# Mutating an antibody Fv against a Microcystis low-complexity protein

The target was a low-complexity protein from Microcystis: MSSVTRQQLESAINNGLKIGLNGENLQGLDLSGLNLSEFDFSYANLESVNFRGANLSKAILWSVQAAKANFSQANLSGANLGTANLSQCNLSGAILRQASLLGTNLQQADLSSADLRLANLQNTILTDIIYNVQTQWPDGFRFLR

The starting Fv, with its heavy chain (HC) and light chain (LC) each numbered sequentially, was: VH: EVQLVESGGGLIQPGGSLRLSCAASGLTVSTSIMHWVRQAPGKGLEWVSVLFGSGKTRYADSVKGRFTISRNNSKNTLYLQMNSLRAEDTAIYYCARQSHPAFDSWGQGTLVTVSS VL: DIQMTQSPSSVSASVGDRVTITCRASQGIGEGLAWYQQKPGKAPQLLIYAASTLHSGVPPRFSGSGSGTDFTLTITSLQPEDFASYYCQQLYDNSGFTFGGGTKVEIK

The two are predicted to dock like this:
């Protein structure tokens, strides 16, 4: 169970404070709608966290374990998701412009209507992803079967 | 400008204790990923310990139970408490800050010599 | 723990030579690899992060490549200041942050 609560995070955000979350276990927390811009979550356990509608712009999510997390409608612009495990996550409608997904595992993730323009998808694992006609890919992106 | 300055090294007998300090400027220790790395004379780099911004810690197996990493946030200082020292703990000890994805700032090190 | 196997352990080379150092991880680490240079009597300095990205101020004769388990550091025209020890490090797994054993590049 997490040693940090939503209320503690909201209090820190309201006071203009960034608390140290790298390496933390946040599994299963509801962090929906929070302004977590530029927060450092590196190596955190984010499995099944609810980030729906959260502002994660420029957040550092390096090597996070975020399987089954909900990022629907989240702002991940400019975020660093390098080597993260986002398998089976919900990224529907998420904004990932200029995000780095270098070596990120997106196996079985839902990218329906996600905006990935200018994202770095080098070595990203995209097996069995869900996507639709509104999903916006970086220039030059193509699927390999 | 990031600067990391280690101190507290010296000569100690086996079984003794030392506390190393790493004074930091240009970064905030309480929200950074901070490490200790050691290097025995003529040998390679060996990772020792990490303190995350969350307060969680990890240790190499060779030091687990004997060493404790900690910090004082008001002094912006990282510590390594070393107990039950052994001859094989003889090394230069570096503190380092990890920015993603690398240790981008290193101190110049402090020498710990454990001998009878 | 993820073990990092670095080879060769030493290289004798001349100014102008191309030097290649390899690093192998015991399991996949994606691009979670860094390379460091250490000159005698000095602290290590970061050369390359995320497997292939040059750190600010590093000369372009240094390059890194690889992904997953197999990684390479290349110096394309060895200079006198490049005679040093070189280490790879994995930063994928947060329980070990393991270094390779090092490669000493010596003047021939």
């Amino acid at each position: 169970m997490s040693s940090v609560t939503r209320q503690q995070l909201e209090s820190a955000i309201n006071n203009g404070l960034k608390i140290g979350l790298n390496g933390e276990n946040l599994q299963g927390l509801d962090l929906s709608g929070l302004n977590l811009s530029e927060f450092d979550f590196s190596y955190a356990n984010l499995e099944s966290v609810n980030f729906r509608g959260a502002n994660l712009s420029k957040a550092i999510l390096w090597s996070v374990q975020a399987a089954k997390a909900n990022f629907s409608q989240a702002n991940l612009s400019g975020a660093n998701l390098g080597t993260a495990n986002l398998s089976q996550c919900n990224l529907s409608g998420a904004i990932l412009r200029q995000a780095s997904l270098l070596g990120t595992n997106l196996q079985q993730a839902d990218l329906s209507s996600a905006d990935l323009r200018l994202a770095n998808l080098q070595n990203t694992i995209l097996t069995d992803i869900i996507y639709n006609v509104q999903t916006q890919w970086p220039d030059g992106f193509r699927f390999l079967r | 400008e990031v600067q990391l300055v280690e101190s507290g090294g010296g000569l100690i007998q086996p079984g003794g204790s030392l506390r190393l300090s790493c004074a930091a400027s240009g970064l905030t220790v309480s929200t950074s990923i901070m490490h200790w790395v050691r290097q025995a004379p003529g040998k390679g780099l060996e990772w020792v310990s990490v303190l995350f911004g969350s307060g969680k810690t990890r240790y190499a197996d060779s030091v687990k139970g004997r060493f404790t990493i900690s910090r004082n946030n008001s002094k912006n200082t990282l510590y390594l408490q070393m107990n039950s020292l052994r001859a094989e703990d003889t090394a230069i000890y570096y503190c380092a800050r990890q920015s993603h994805p690398a240790f981008d700032s290193w101190g110049q090190g402090t020498l710990v010599t454990v001998s009878s | 723990d993820i073990q990092m196997t670095q080879s060769p352990s030493s290289v004798s080379a001349s100014v102008g030579d191309r030097v290649t150092i390899t690093c192998r991880a015991s399991q996949g680490i994606g691009e979670g690899l860094a390379w460091y240079q250490q000159k005698p009597g000095k602290a290590p300095q970061l050369l390359i992060y995320a497997a292939s990205t040059l750190h600010s101020g590093v000369p372009p004769r240094f390059s890194g490549s690889g992904s997953g388990t197999d990684f390479t550091l290349t110096i394309t025209s060895l200079q006198p200041e490049d005679f040093a020890s070189y280490y790879c490090q994995q930063l994928y797994d947060n329980s070990g942050f393991t270094f390779g054993g090092g490669t000493k590049v010596e003047i021939k």

All structures and outcomes described here came from computed predictions of the interface, and no affinity was measured.

## HC F52L, HC P101L and LC Y92A

The first mutant combined HC F52L, HC P101L and LC Y92A, and ranked far lower than the starting design, which remained the baseline. HC F52 had rested against target N22, G23 and Y43, HC P101 against target W62, and LC Y92 against target T83. The mutant could not be placed reliably on the target. Removing two aromatic rings may have cost too much packing, but the individual effects could not be separated.

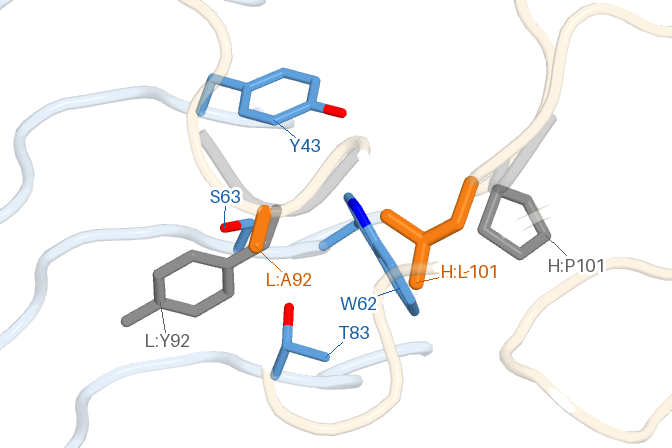
LC Y92A and HC P101L are overlaid on the earlier pose near target Y43, W62, S63 and T83, with old side chains gray, new ones orange and target residues blue. Dashes in these pictures mark polar contacts in a single prediction; the text follows the consensus of the predictions, so the two can differ.

## LC G30Q and LC E31F

LC G30Q with LC E31F gave a predicted gain. In CDR-L1, glycine 30 had made no stable contact, whereas glutamine reached target T83. Phenylalanine 31 gave up the glutamate's hydrogen bond to target N123, but kept the packing against L102 and N123 and extended it to G103. Broader coverage of this patch plausibly outweighed the missing bond, and both mutations entered the baseline.

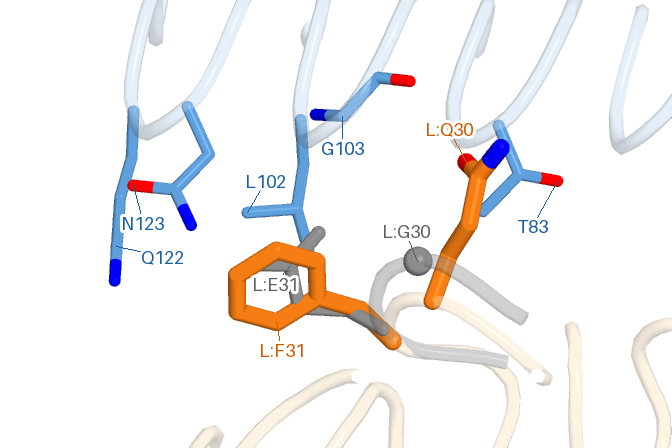
LC G30Q and E31F are shown beside target T83, L102, G103 and N123.

## HC K56R and LC F31Q

The mutant carrying HC K56R and LC F31Q ranked higher and became the baseline. In CDR-H2, arginine preserved the lysine's salt bridge to target E24. LC Q31 covered less of the target than phenylalanine, but still lay against L102 and restored a hydrogen bond to N123. Its neighbour LC Q30 also gained a bond to the backbone of target G103. These polar contacts offered a likely explanation, although the arginine may have contributed.

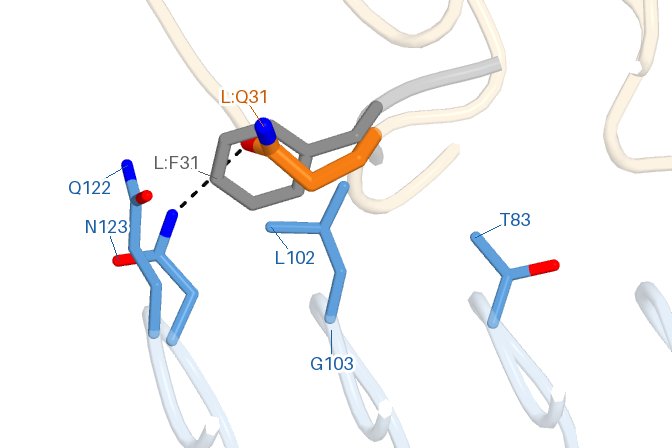
LC F31Q is shown with target L102, G103, Q122 and N123.

## LC A50V and LC L91W

Pairing LC A50V with LC L91W produced a large predicted loss. LC A50 had only grazed target W62 and L102, while LC L91, in CDR-L3, had hydrogen-bonded through its backbone to target Y43 and W62. No dependable pose emerged. Because both replacements were bulkier, crowding near target W62 was a possible cause, and neither was kept.

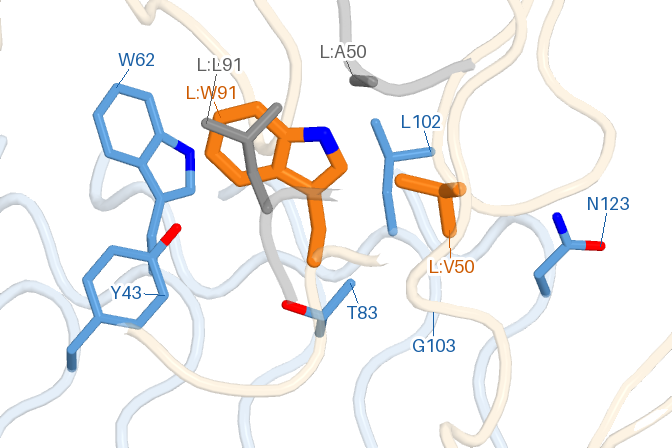
LC L91W and A50V are shown near target Y43, W62 and L102.

## HC P101G and HC F103M

HC P101G and HC F103M, both in CDR-H3, left the ranking essentially unchanged, so the baseline stood. Glycine retained little of the proline's contact with target W62, and neither residue at HC 103 steadily engaged the target. Elsewhere, HC H100 gained a hydrogen bond to target N80 and LC Q31 packed more widely, while HC S54 lost a backbone bond to target G20 and HC R56 its packing against target E24. These shifts may have cancelled out.

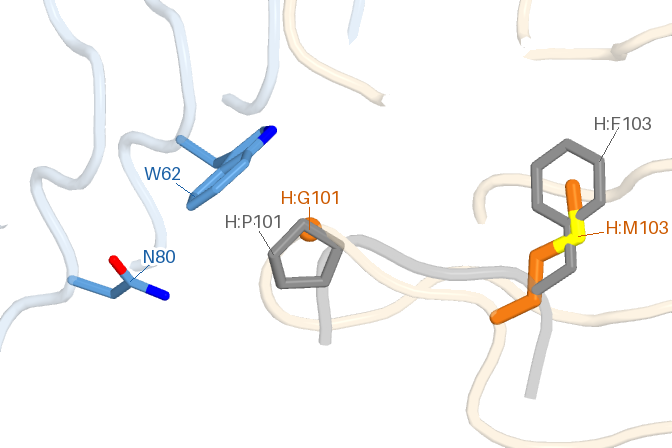
HC P101G and F103M are shown with target W62 and N80.

## HC F52W, LC L91R and LC Y92G

With HC F52W, LC L91R and LC Y92G, the Fv ranked far lower, and the mutant was discarded. Its position on the target was too uncertain to assign contacts. Tryptophan enlarged the ring that had fitted against target N22, G23 and Y43, arginine added charge near target Y43 and W62, and glycine removed the ring beside target T83. Any of these could have disturbed the interface.

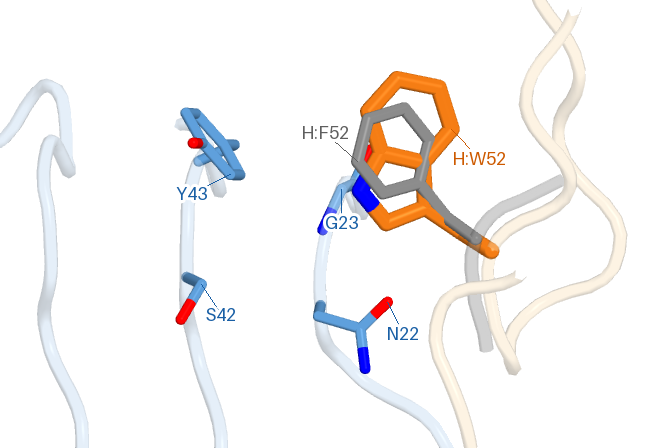
HC F52W is overlaid on the earlier pose beside target N22, G23, S42 and Y43.

## HC R56K and LC Q31Y

A predicted loss followed HC R56K and LC Q31Y, and neither was retained. Lysine bonded to the backbone of target G23 in place of the salt bridge to E24. Tyrosine packed against target L102, G103 and N123 and kept the bond to N123, yet LC Q30 lost its bond to target G103. The ring may therefore have gained contact at its neighbour's expense, although the missing salt bridge could also have mattered.

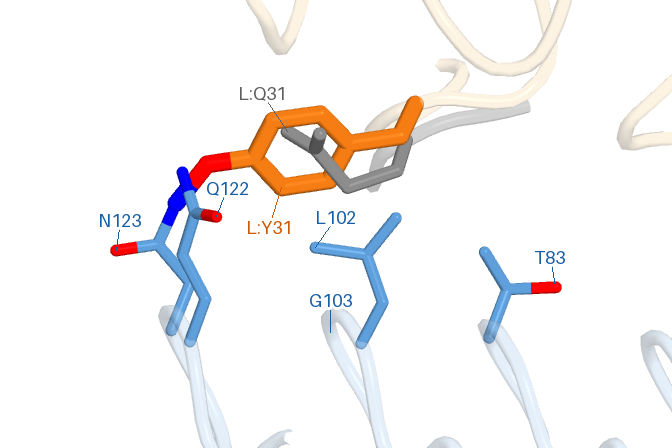
LC Q31Y is shown among target T83, L102, G103 and N123.

## LC Q31F and LC N94D

The LC Q31F and LC N94D mutant ranked lower and was set aside. Aspartate lay against target Y43, as asparagine had. Phenylalanine could not hydrogen-bond to target N123, LC Q30 again lost its bond to target G103, and HC R56 no longer packed against target E24. The recurring change in CDR-L1 suggested that glutamine suited LC 31 better than an aromatic ring did.

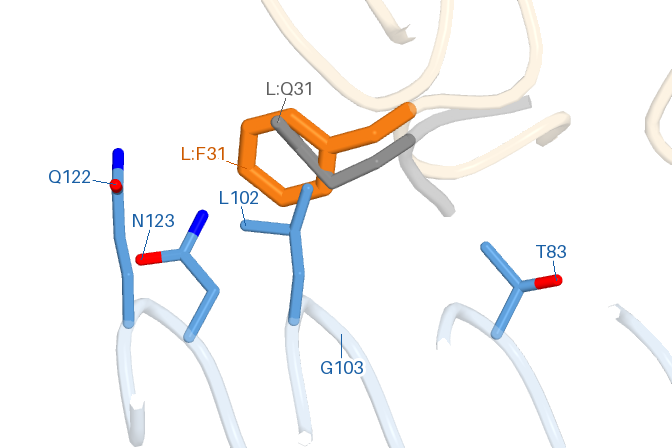
LC Q31F is shown facing target L102, G103, Q122 and N123.

## LC Q30N and LC Y92G

Introducing LC Q30N and LC Y92G led to a predicted loss, leaving the baseline in place. The shorter amide still reached target T83 and the G103 backbone. Glycine kept the backbone bond to target S63 but lost the tyrosine's packing against T83, and LC Q31 lost its bond to target N123. Either missing contact could have accounted for the decline.

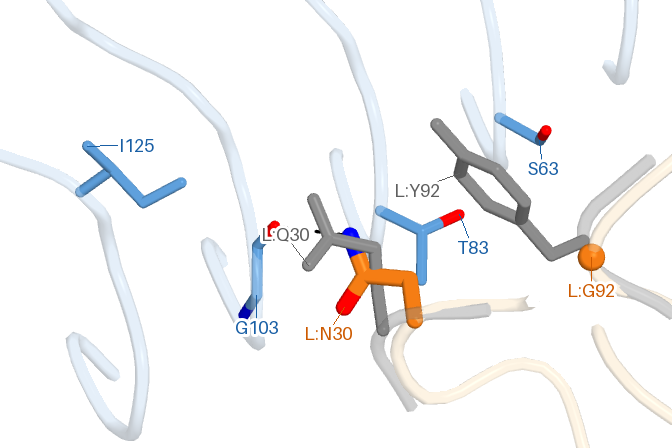
LC Q30N and Y92G are shown with target S63, T83, G103 and I125.

## HC T31P, HC S32G and LC Y92F

Together, HC T31P, HC S32G and LC Y92F ranked lower and were not adopted. In CDR-H1, proline preserved the backbone bond to target N22 but lacked the threonine's packing against I19 and G20, while glycine gave up a marginal contact with N22. LC F92 reproduced the tyrosine's contacts, which made the CDR-H1 mutations the more likely cause.

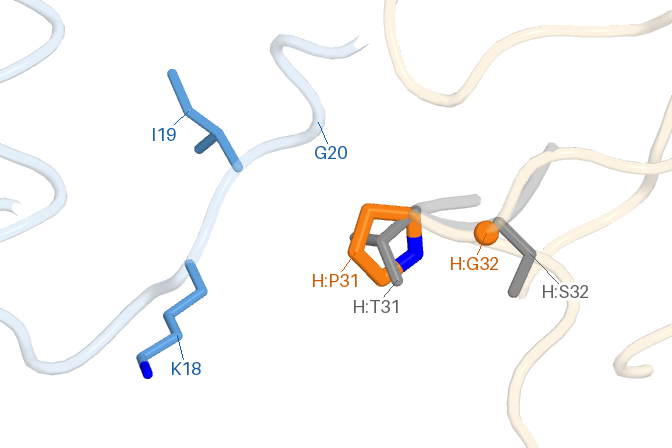
HC T31P and S32G are shown next to target K18, I19 and G20.

## HC S99R, HC P101G and LC N94D

HC S99R, HC P101G and LC N94D yielded a predicted gain, and all three joined the baseline. Arginine reached target I60, where serine had made no lasting contact. Glycine again loosened the contact with target W62 as HC H100 bonded to target N80, and aspartate stayed against target Y43. HC Q98 and LC Q31 added packing against target Y43 and G103, respectively, although HC R56 lost both its packing and its salt bridge with target E24.

The other two mutations had already appeared in mutants that brought no gain. This pointed, without proof, to HC R99, whose long side chain could offer a nonpolar surface to isoleucine.

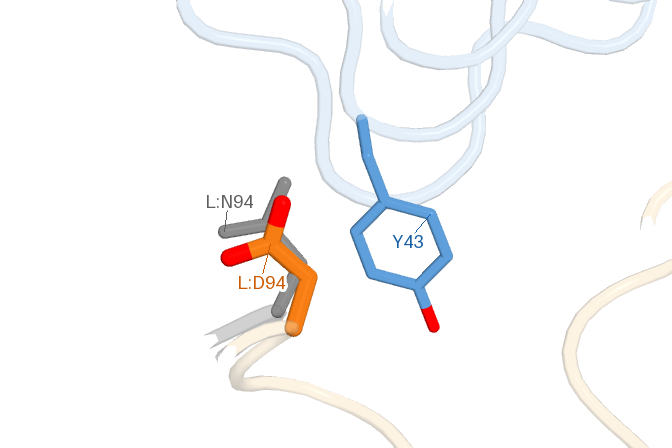
LC N94D is shown beside target Y43.

## LC Q30G, LC Q31Y and LC Y92G

The combination of LC Q30G, LC Q31Y and LC Y92G ranked far lower and was dropped. Tyrosine matched the contacts of LC Q31, but the glycines removed both side chains that had lain against target T83, along with the bond to the target G103 backbone. HC Q98 also lost its packing against target Y43. Uncovering T83 probably contributed, perhaps compounded by more flexible loops.

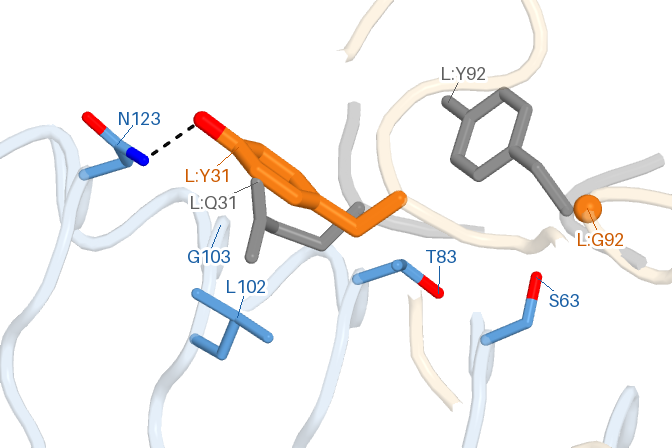
LC Q31Y and Y92G are shown near target S63, T83, L102 and N123.

## HC S54D and HC Q98R

Making HC S54D and HC Q98R resulted in a large predicted loss, and the baseline held. HC S54 had hydrogen-bonded to the target backbone at G20, N22 and G23 while resting against E24, and HC Q98 had bonded to and packed against target Y43. The prediction settled on no clear pose. Aspartate may have been repelled by target E24, or arginine may have been too long to fit beside target Y43.

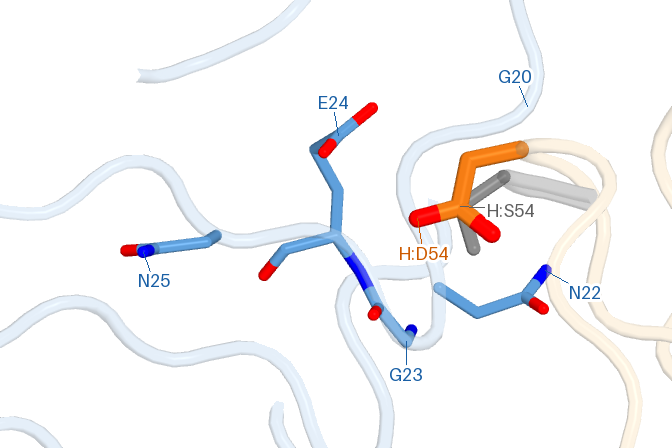
HC S54D is overlaid on the earlier pose near target G20, N22, G23 and E24.

## HC G53D and LC D94G

The mutant with HC G53D and LC D94G ranked far lower and was not carried forward. HC D53 touched target G20, but lost the glycine's backbone bond to N22 and sat close to the like charge of target D40. HC T31 also lost its contacts with target I19, G20 and N22, while LC G94 scarcely reached target Y43. Repulsion and added bulk may have dislodged the HC loops, with the reduced LC packing adding to the cost.

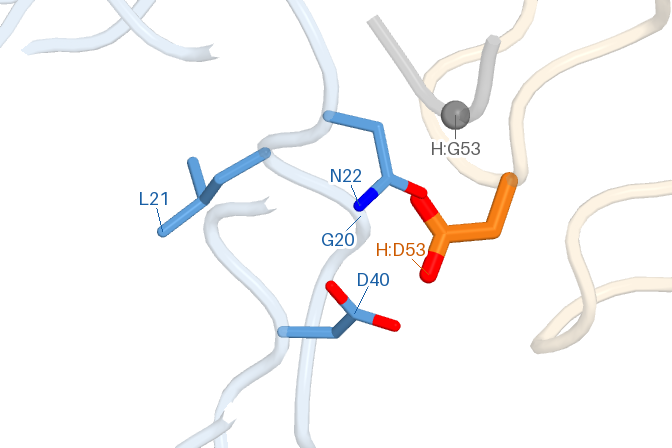
HC G53D is shown with target G20, L21, N22 and D40.

## The final design and the target's preferences

The best design carried HC K56R, S99R and P101G with LC G30Q, E31Q and N94D. It ranked far higher than the starting Fv and had a confidently predicted interface.

Its sequence was: VH: EVQLVESGGGLIQPGGSLRLSCAASGLTVSTSIMHWVRQAPGKGLEWVSVLFGSGRTRYADSVKGRFTISRNNSKNTLYLQMNSLRAEDTAIYYCARQRHGAFDSWGQGTLVTVSS VL: DIQMTQSPSSVSASVGDRVTITCRASQGIQQGLAWYQQKPGKAPQLLIYAASTLHSGVPPRFSGSGSGTDFTLTITSLQPEDFASYYCQQLYDDSGFTFGGGTKVEIK

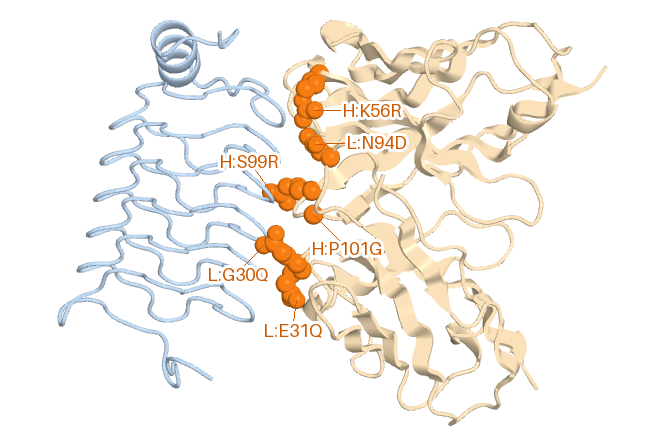
The whole final complex is shown with the target pale blue, the binder pale orange and side chains that differ from the start as orange spheres.

The predictions favored a close, hydrogen-bonded fit around target N22, built from threonine at HC 31, phenylalanine at HC 52, glycine at HC 53 and serine at HC 54. Arginine was retained at HC 56, although its salt bridge appeared dispensable. Target Y43 was enclosed by HC I33, F52 and Q98 and LC D94 and F97, with a backbone bond from LC L91. Further along, the preferred design set HC R99 and H100 against target I60, an aromatic ring at LC 92 against target T83, and glutamines at LC 30 and 31 to bond with target G103 and N123.

The changes to avoid were inferred from combined mutations, since none was tested alone. The predictions disfavored acidic residues at HC 53 and 54, replacement of HC F52 or Q98, proline at HC 31, tryptophan or arginine at LC 91, aromatic rings in place of LC Q31, and glycine at LC 30, 92 or 94.